Nanobody substitutions against a RelE/ParE family toxin

The target is a RelE/ParE family toxin from a type II toxin-antitoxin system of Chitinophagaceae. The site spans a strand near its N-terminus and neighbouring helices, and it includes both hydrophobic and acidic side chains.

Target sequence: MPYTIFITPTAAEDIADGVEHYNAIATDLGYRFADLVAEYFGRIAELPTASAVRYRDVRCKPMKRFPYLIMFTIDEDTHAVNILRVFNTYQEPLY

Starting binder, a nanobody of 113 residues: EVQLVESGGGVVQPGGSLRLSCVASRITYGIPIMAWYRQTPGNQRDWLATIYSRGSTRYADSVKGRFTVSRDNAKNTVYLQMNSLRPEDTALYYCRDILTQYWGQGTLVTVSS

Structure prediction before any mutation:
């Protein structure tokens, strides 16, 4: 019984930035990044509790192949996952 | 939760054109990645085209040059412009929110003389 995925505006911008970043590096690489993000969202929807809580109620799922971290919360009352961030861990301390 | 409603299907002659619409509702922002699929009886759904939030697109080889996907973020709507239609384009057409995996109900396109 998969959870419903909701994506915050911030996470949507994170994904769009990643697509543009990788497409600027190599043809279609950003689209491969987006495909992997979708695959990870599917995995999270199937079993979101497999990711450990890192801070308060926020869970983190690192991606393979790209240095990105998916941050999310679970709302059991609505059987939903809220995707908060999909951000580049390489750039995390820059700001 | 997101709801997707396709429209614009109908009967058209070979060589004709149709424009399909997919309206997304119950979302706070536009859907980041939307795709079109089609399904014929006895087959799985085939991917046709994808459009990303900032307008870049991908197409299956079978429709490249004939189909164009576009979006109007102000209306939360994605379009599929289908030109030079052939009888083999007859199918049930679906839009799909790629990141959340939600499907629309589908709209029927029939291409026959």
């Amino acid at each position: 019984m998969p959870y419903t995925i909701f994506i915050t505006p911030t996470a949507a911008e994170d994904i769009a930035d990643g697509v543009e970043h990788y497409n600027a590096i190599a043809t279609d690489l950003g689209y491969r990044f987006a495909d992997l993000v979708a695959e990870y969202f599917g995995r999270i929807a199937e079993l979101p509790t497999a990711s450990a809580v890192r801070y308060r109620d926020v869970r983190c799922k690192p991606m393979k192949r790209f240095p990105y971290l998916i941050m999310f919360t679970i709302d059991e009352d609505t059987h939903a996952v809220n995707i908060l961030r999909v951000f580049n861990t390489y750039q995390e301390p820059l700001y | 939760e997101v709801q997707l409603v396709e429209s614009g299907g109908g009967v058209v002659q070979p060589g004709g054109s149709l424009r399909l619409s997919c309206v997304a509702s119950r979302i706070t922002y536009g859907i980041p990645i939307m795709a079109w699929y089609r399904q014929t009886p006895g087959n799985q759904r085939d991917w046709l085209a994808t459009i990303y939030s900032r307008g870049s697109t991908r197409y299956a080889d079978s429709v490249k040059g004939r189909f164009t996907v576009s979006r109007d973020n102000a209306k939360n709507t994605v379009y599929l412009q289908m030109n030079s239609l052939r009888p083999e384009d007859t199918a049930l057409y679906y839009c799909r929110d790629i990141l959340t995996q939600y499907w629309g109900q589908g709209t029927l396109v029939t291409v026959s003389s």

Residues are numbered sequentially along each chain, not by an antibody scheme, and CDR1 to CDR3 are the binder's recognition loops. Each round alters the template, meaning the best design so far. All structures and binding effects here are computed, and only experiments could confirm them.

1. The binder's Ile98, in CDR3, only grazes target Ala38. What would you expect from I98V? Expect stronger predicted binding, so this variant becomes the template. Val98 grazes Ala38 in the same way, while binder Tyr29 gains a hydrogen bond to the backbone of target Ile7. The smaller side chain may let the loops settle better, but its own contact does not explain the gain.

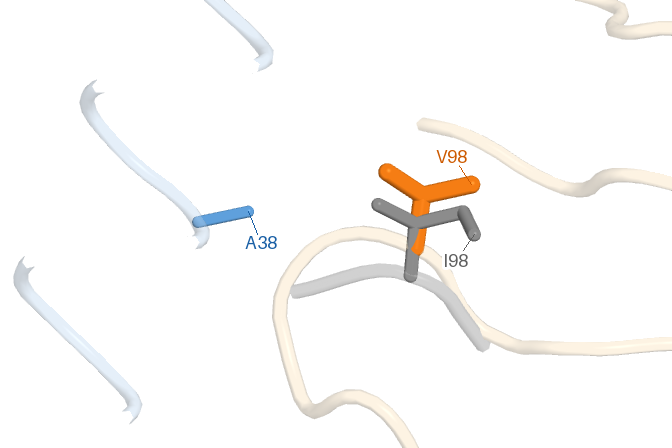
I98V beside target Ala38, with the old side chain in gray, the new one in orange and the target in blue. The close-ups each come from a single predicted structure, whose polar contacts are dashed; the text follows the consensus of the predictions, so the two can differ.

2. In CDR2, binder Arg54 forms salt bridges with target Glu13, Asp17 and Glu20 and rests against Ala16. Should the R54F variant bind worse than the template? Yes, it is predicted to bind far worse. The binder adopts a different pose, with Phe54 against target Asp28, Tyr31 and Arg32. An uncharged ring cannot pair with the acidic cluster, which probably costs the binder an anchor.

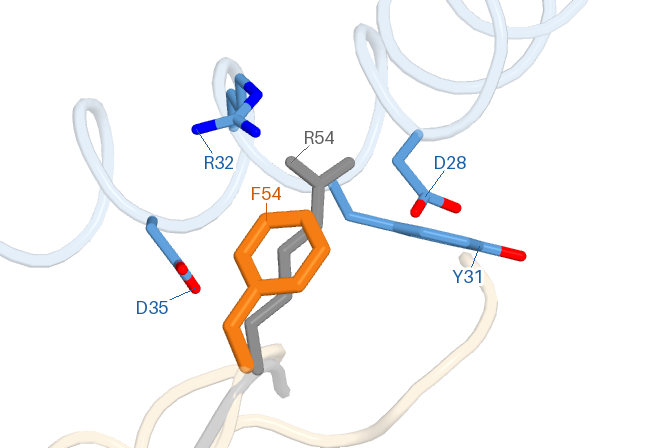
R54F near target Asp28, Tyr31, Arg32 and Asp35, with the old binder laid onto the new pose.

3. Binder Tyr29, in CDR1, lies against target Ile7 and hydrogen-bonds to its backbone. Is Y29F likely to strengthen binding? No, the prediction is neutral, and the template stays. Phe29 lacks the hydroxyl and makes no such bond, but it contacts target Ile7 and Pro9. Either the bond is worth little or the added packing makes up for it.

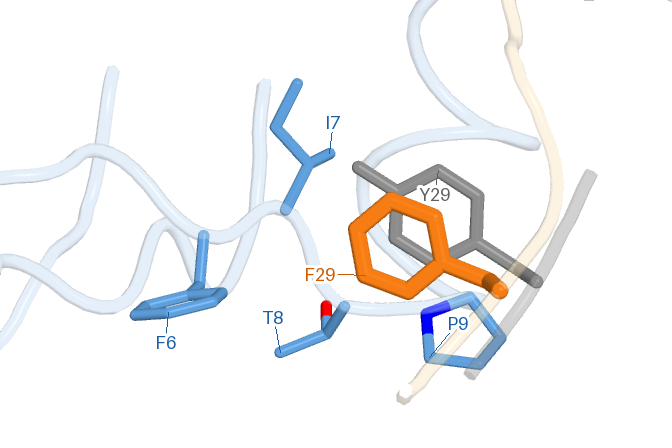
Y29F beside target Phe6, Ile7, Thr8 and Pro9.

4. Binder Tyr52 leans on target Tyr31, and binder Ser56 hydrogen-bonds to it. In CDR3, Thr100 and Tyr102 touch target Ile5 and Thr4, respectively. Are Y52H, S56T, T100H and Y102Q together likely to harm binding? Yes, the computed harm is large, and the set is dropped. No reliable pose emerges, so the loss cannot be traced to any one contact or substitution.

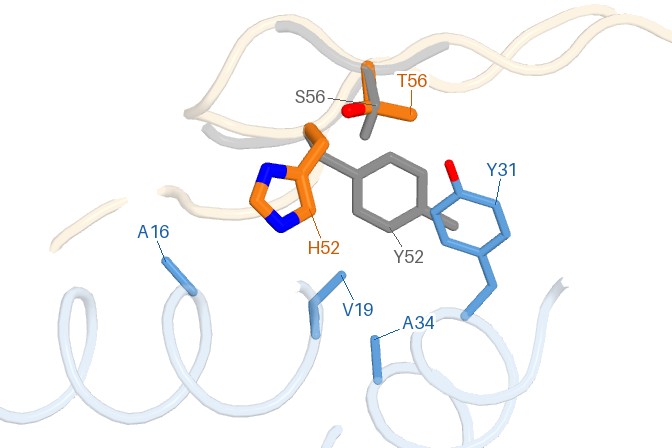
Y52H and S56T near target Ala16, Val19, Tyr31 and Ala34, with the variant laid onto the earlier pose.

5. The binder's Tyr29 meets target Ile7, its Tyr52 and Arg58 both meet target Tyr31, and its Tyr102 meets target Thr4. Does combining Y29F, Y52D, R58K and Y102V weaken the interaction? Yes, the modelled interaction is much weaker, and the binder's placement becomes uncertain. Y29F is neutral alone, which points toward the other substitutions or their combination. Lost packing around Tyr31 is one possibility.

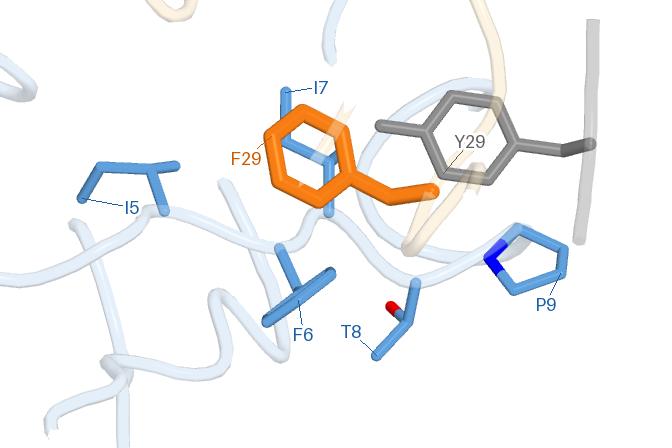
Y29F beside target Ile5 through Pro9, with the variant laid onto the earlier pose.

6. Binder Arg26, in CDR1, just brushes target Phe6. Does R26Y make the association less stable? No, predicted stability is about the same, and the template is unchanged. Tyr26 finds no lasting contact, and binder Tyr29 loses its hydrogen bond to target Ile7. Position 26 seems too peripheral to contribute much.

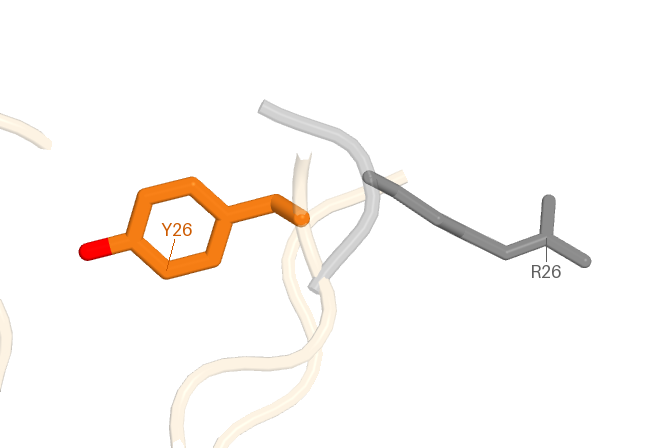
R26Y, with no target residue close enough to be drawn.

7. Binder Tyr102, in CDR3, rests on Thr4 of the target. What would you expect from Y102F? Expect roughly unchanged binding in the model, so the substitution is not kept. Phe102 has no consistent contact with the target, which suggests that touching Thr4 adds little.

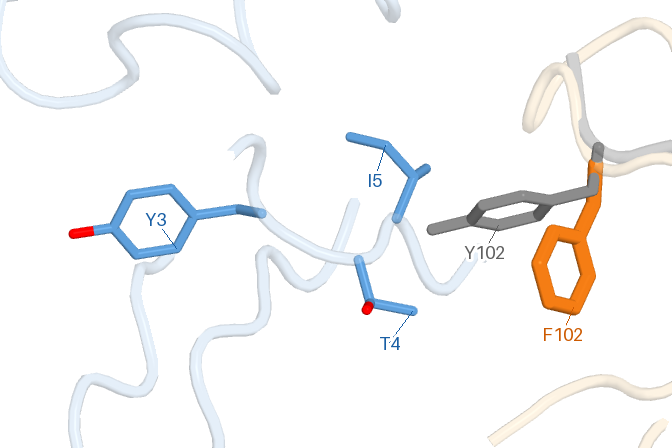
Y102F near target Tyr3, Thr4 and Ile5.

8. Binder Leu99, in CDR3, sits in a hydrophobic pocket formed by target Ile7, Ile15, Ala38 and Phe41. Should the L99W variant bind worse than the template? Yes, its computed binding is far worse. Trp99 still touches Ile7, Ile15 and Phe41, but meets target Ala34 and Val37 in place of Ala38. Binder Tyr29 loses its hydrogen bond, and binder Arg54 loses its packing against target Asp17. The bulky indole probably fits the pocket poorly and disturbs the other loops.

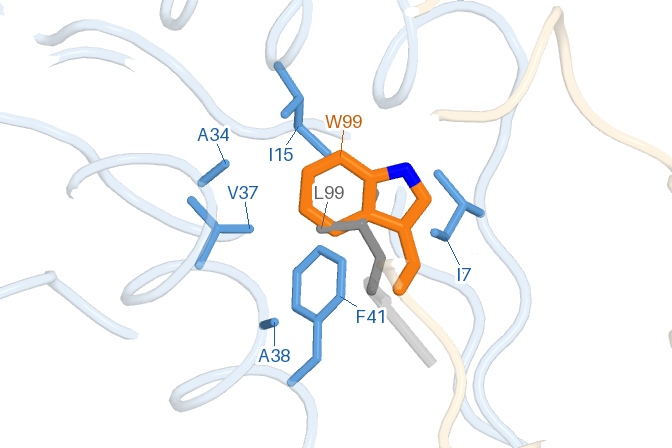
L99W among target Ile7, Ile15, Ala34, Val37, Ala38 and Phe41.

9. Next along CDR3, binder Thr100 lies against Ile5 of the target's strand. Is T100N likely to strengthen binding? No, it is predicted to weaken it. Asn100 hardly reaches Ile5, although binder Tyr29 picks up contact with target Thr8. A small polar amide is probably a poorer partner for this hydrophobic stretch than threonine with its methyl group.

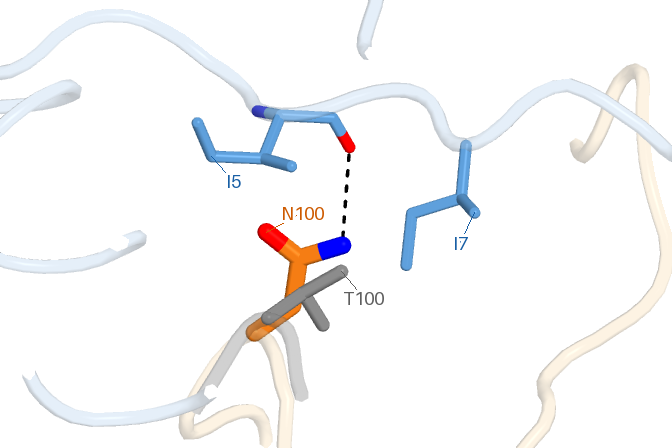
T100N beside target Ile5 and Ile7.

10. The template still has Arg54 paired with target Glu13, Asp17 and Glu20. Is R54V likely to be harmful to binding? Yes, it is predicted to be very harmful. The pose changes, with Val54 touching target Tyr31 and Arg32 and its backbone hydrogen-bonding to target Asp35. A small and a large hydrophobic residue both fare badly here, so the missing charge and reach of arginine are the likely cause.

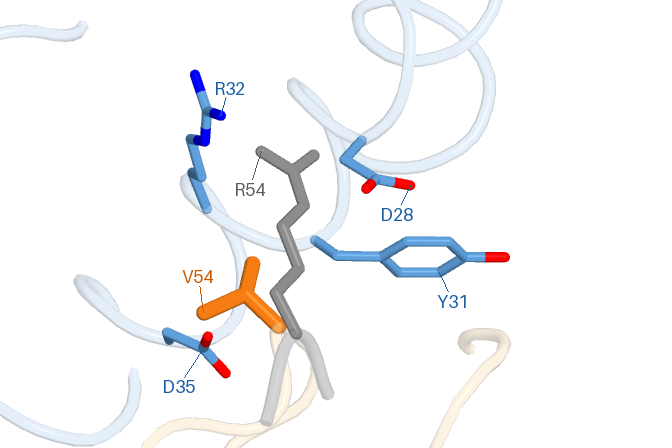
R54V near target Asp28, Tyr31, Arg32 and Asp35, with the old binder laid onto the new pose.

11. Binder Tyr52, in CDR2, sits against target Tyr31. Does Y52W weaken the interaction? Yes, the computed interaction is weaker, and tyrosine stays. Trp52 still contacts Tyr31, and binder Arg58 gains a salt bridge with target Asp28. Binder Tyr29 gains contact with target Ala12 but loses its hydrogen bond. These changes do not clearly explain the loss, though the larger ring may fit less comfortably.

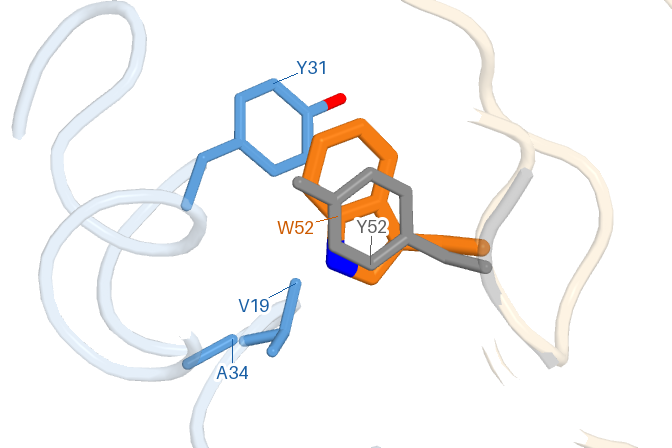
Y52W beside target Val19, Tyr31 and Ala34.

12. The binder's Arg26 skims target Phe6, its Tyr52 and Arg58 lean on target Tyr31, and its Leu99 fills the hydrophobic pocket. Do R26S, Y52V, R58I and L99I together make the association less stable? Yes, it is predicted to be far less stable, with no trustworthy pose. Disturbing the Tyr31 contacts and the pocket at once could account for this, but the round cannot separate the effects.

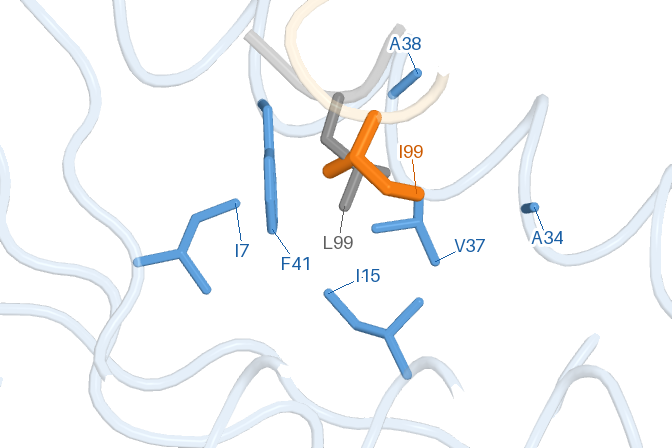
L99I with target Ile7, Ile15, Ala34, Val37, Ala38 and Phe41.

13. Binder Gln101, in CDR3, makes only glancing contact with target Ala38 and Gly42. What would you expect from Q101Y? Expect about the same predicted binding, which leaves glutamine in the template. Tyr101 hydrogen-bonds to the backbone of Ala38 and lies against Gly42, and binder Glu1 reaches target Phe6, while binder Tyr29 loses its hydrogen bond. Added contacts do not necessarily bring a net gain.

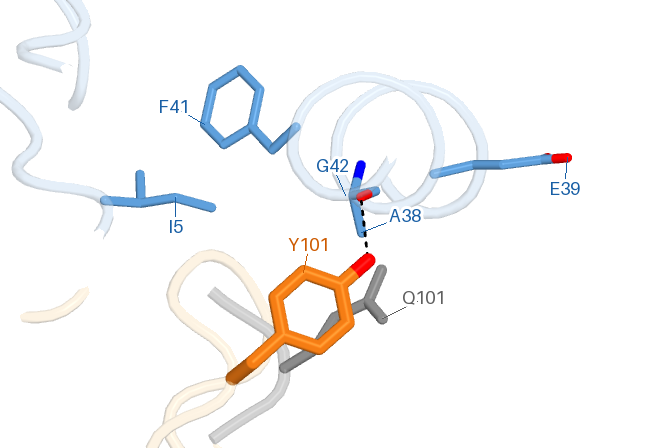
Q101Y near target Ile5, Ala38, Glu39, Phe41 and Gly42.

14. Binder Ser56, in CDR2, hydrogen-bonds to target Tyr31. Should the S56D variant bind worse than the template? No, it is predicted to bind better, and S56D joins I98V in the template. Asp56 keeps the hydrogen bond and also presses against Tyr31. Binder Tyr29 gains contact with target Ala12 and loses its hydrogen bond, while binder Arg54 and Thr100 lose packing against target Asp17 and Ile5, respectively. A carboxylate is a good acceptor for a tyrosine hydroxyl, so a firmer hold on Tyr31 may outweigh those losses.

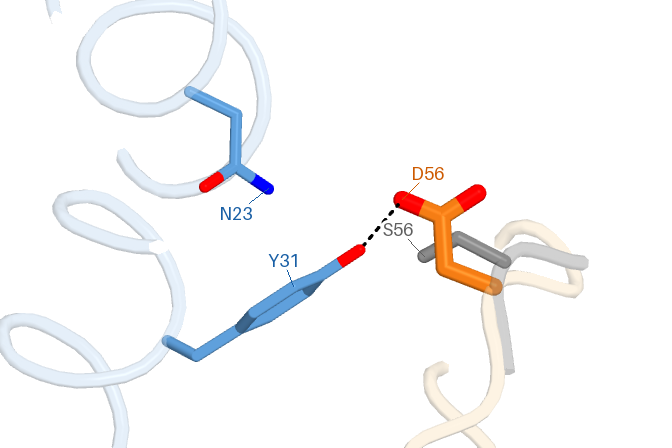
S56D beside target Asn23 and Tyr31.

15. Binder Tyr29 now touches target Ile7 and Ala12. Binder Tyr52, Asp56 and Arg58 gather around target Tyr31, with Arg58 also forming a salt bridge to target Asp28. Is the combination of Y29H, Y52W, D56N and R58N likely to strengthen binding? No, predicted binding falls sharply, and no dependable pose is found. Y52W is unfavorable alone in round 11, and removing the charges at 56 and 58 may add to the damage, but each one's share is unknown.

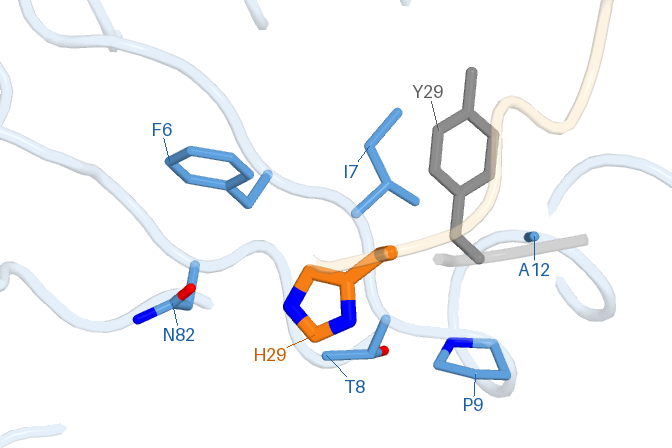
Y29H near target Phe6 through Pro9, Ala12 and Asn82.

16. Binder Leu99 remains nestled among target Ile7, Ile15, Ala38 and Phe41. Is L99I on its own likely to harm binding? Yes, the predicted harm is severe, and the binder can no longer be placed with any certainty. Isoleucine matches leucine in size but branches closer to the backbone, so the pocket appears to select for shape as well as hydrophobicity.

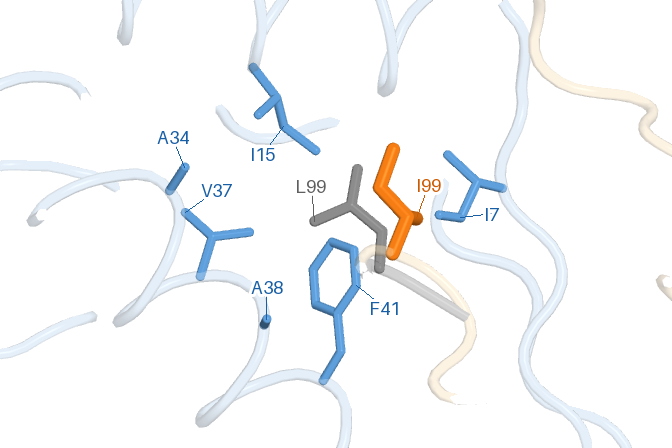
L99I among target Ile7, Ile15, Ala38 and Phe41, with the variant laid onto the earlier pose.

17. The same Leu99 links Ile7 on the target's strand with Ile15, Ala38 and Phe41 on its helices. Does L99V make the association less stable? Yes, the modelled association is far less stable. Val99 retains only Ile15, and the pose shifts. Binder Asp56 loses its hold on target Tyr31, and binder Thr100 comes away from target Ile7. Valine is shorter than leucine and branches early like isoleucine, so it probably cannot fill the pocket.

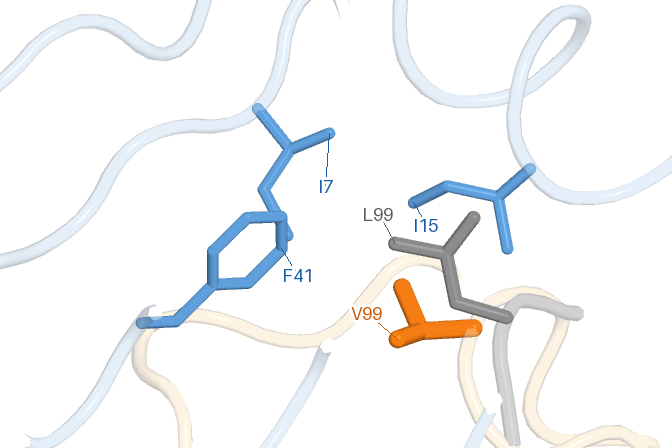
L99V near target Ile7, Ile15 and Phe41, with the old binder laid onto the new pose.

18. In CDR1, binder Tyr29 touches target Ile7 and Ala12, while binder Pro32 has no stable contact. In CDR3, Thr100 meets target Ile7 and Tyr102 meets target Thr4. Do Y29M, P32I, T100H and Y102Q together weaken the interaction? No, the predicted interaction tightens, and all four enter the template. Ile32 now lies against Ile7 and Ala12, Met29 only brushes Ile7, His100 keeps contact with Ile7, and Gln102 has no lasting partner. The new hydrophobic packing at position 32 is a plausible contributor, but no variant isolates it.

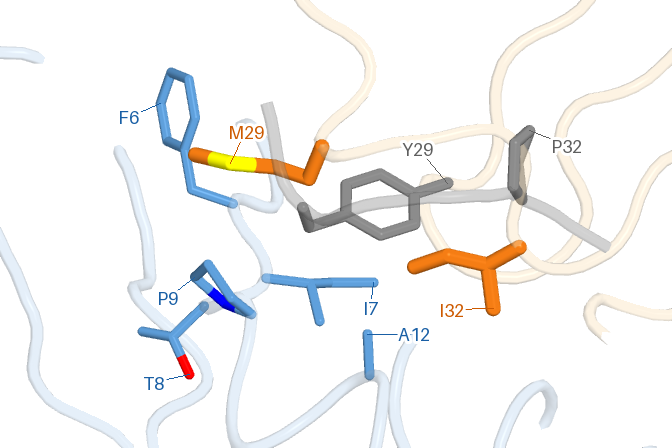
Y29M and P32I beside target Phe6 through Pro9 and Ala12.

The best design overall is that of round 18, which carries Y29M, P32I, S56D, I98V, T100H and Y102Q. It is predicted to bind far better than the starting binder, and its interface is modelled with confidence.

Final sequence: EVQLVESGGGVVQPGGSLRLSCVASRITMGIIIMAWYRQTPGNQRDWLATIYSRGDTRYADSVKGRFTVSRDNAKNTVYLQMNSLRPEDTALYYCRDVLHQQWGQGTLVTVSS

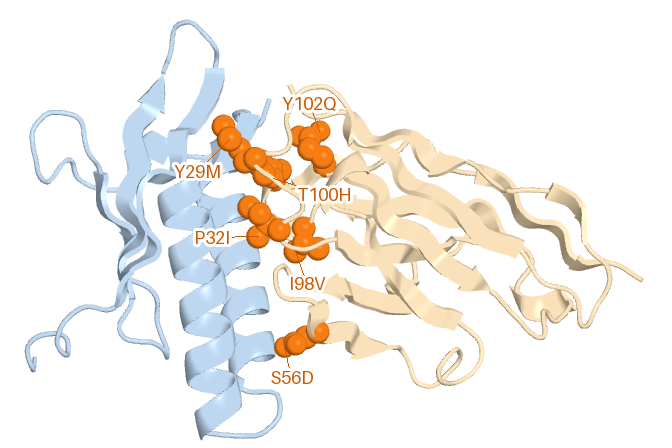
The whole final complex, with the target in pale blue, the binder in pale orange and the side chains that differ from the start as orange spheres.

What does this target want from a binder? The predictions most clearly favor leucine at binder position 99, in the pocket of target Ile7, Ile15, Ala38 and Phe41, and arginine at position 54, facing target Glu13, Asp17 and Glu20. Around target Tyr31, they favor tyrosine over tryptophan at binder position 52 and aspartate over serine at 56. Binder Arg58 also rests there, though it is never varied alone.

Near the target's strand, the favored design sets Ile32 and His100 against target Ile7, with support only as part of a group of substitutions. Its Gln101 touches target Ile5 and Gly42 and hydrogen-bonds to the backbone of Ala38. Valine is preferred to isoleucine at binder position 98, while the single substitutions tried at 26, 29, 101 and 102 make little predicted difference.

The predictions argue against bulkier, shorter or beta-branched side chains at 99, hydrophobic replacements at 54 and asparagine at 100. They also disfavor every tested combination that changes Tyr52 along with another of the binder's contacts to target Tyr31.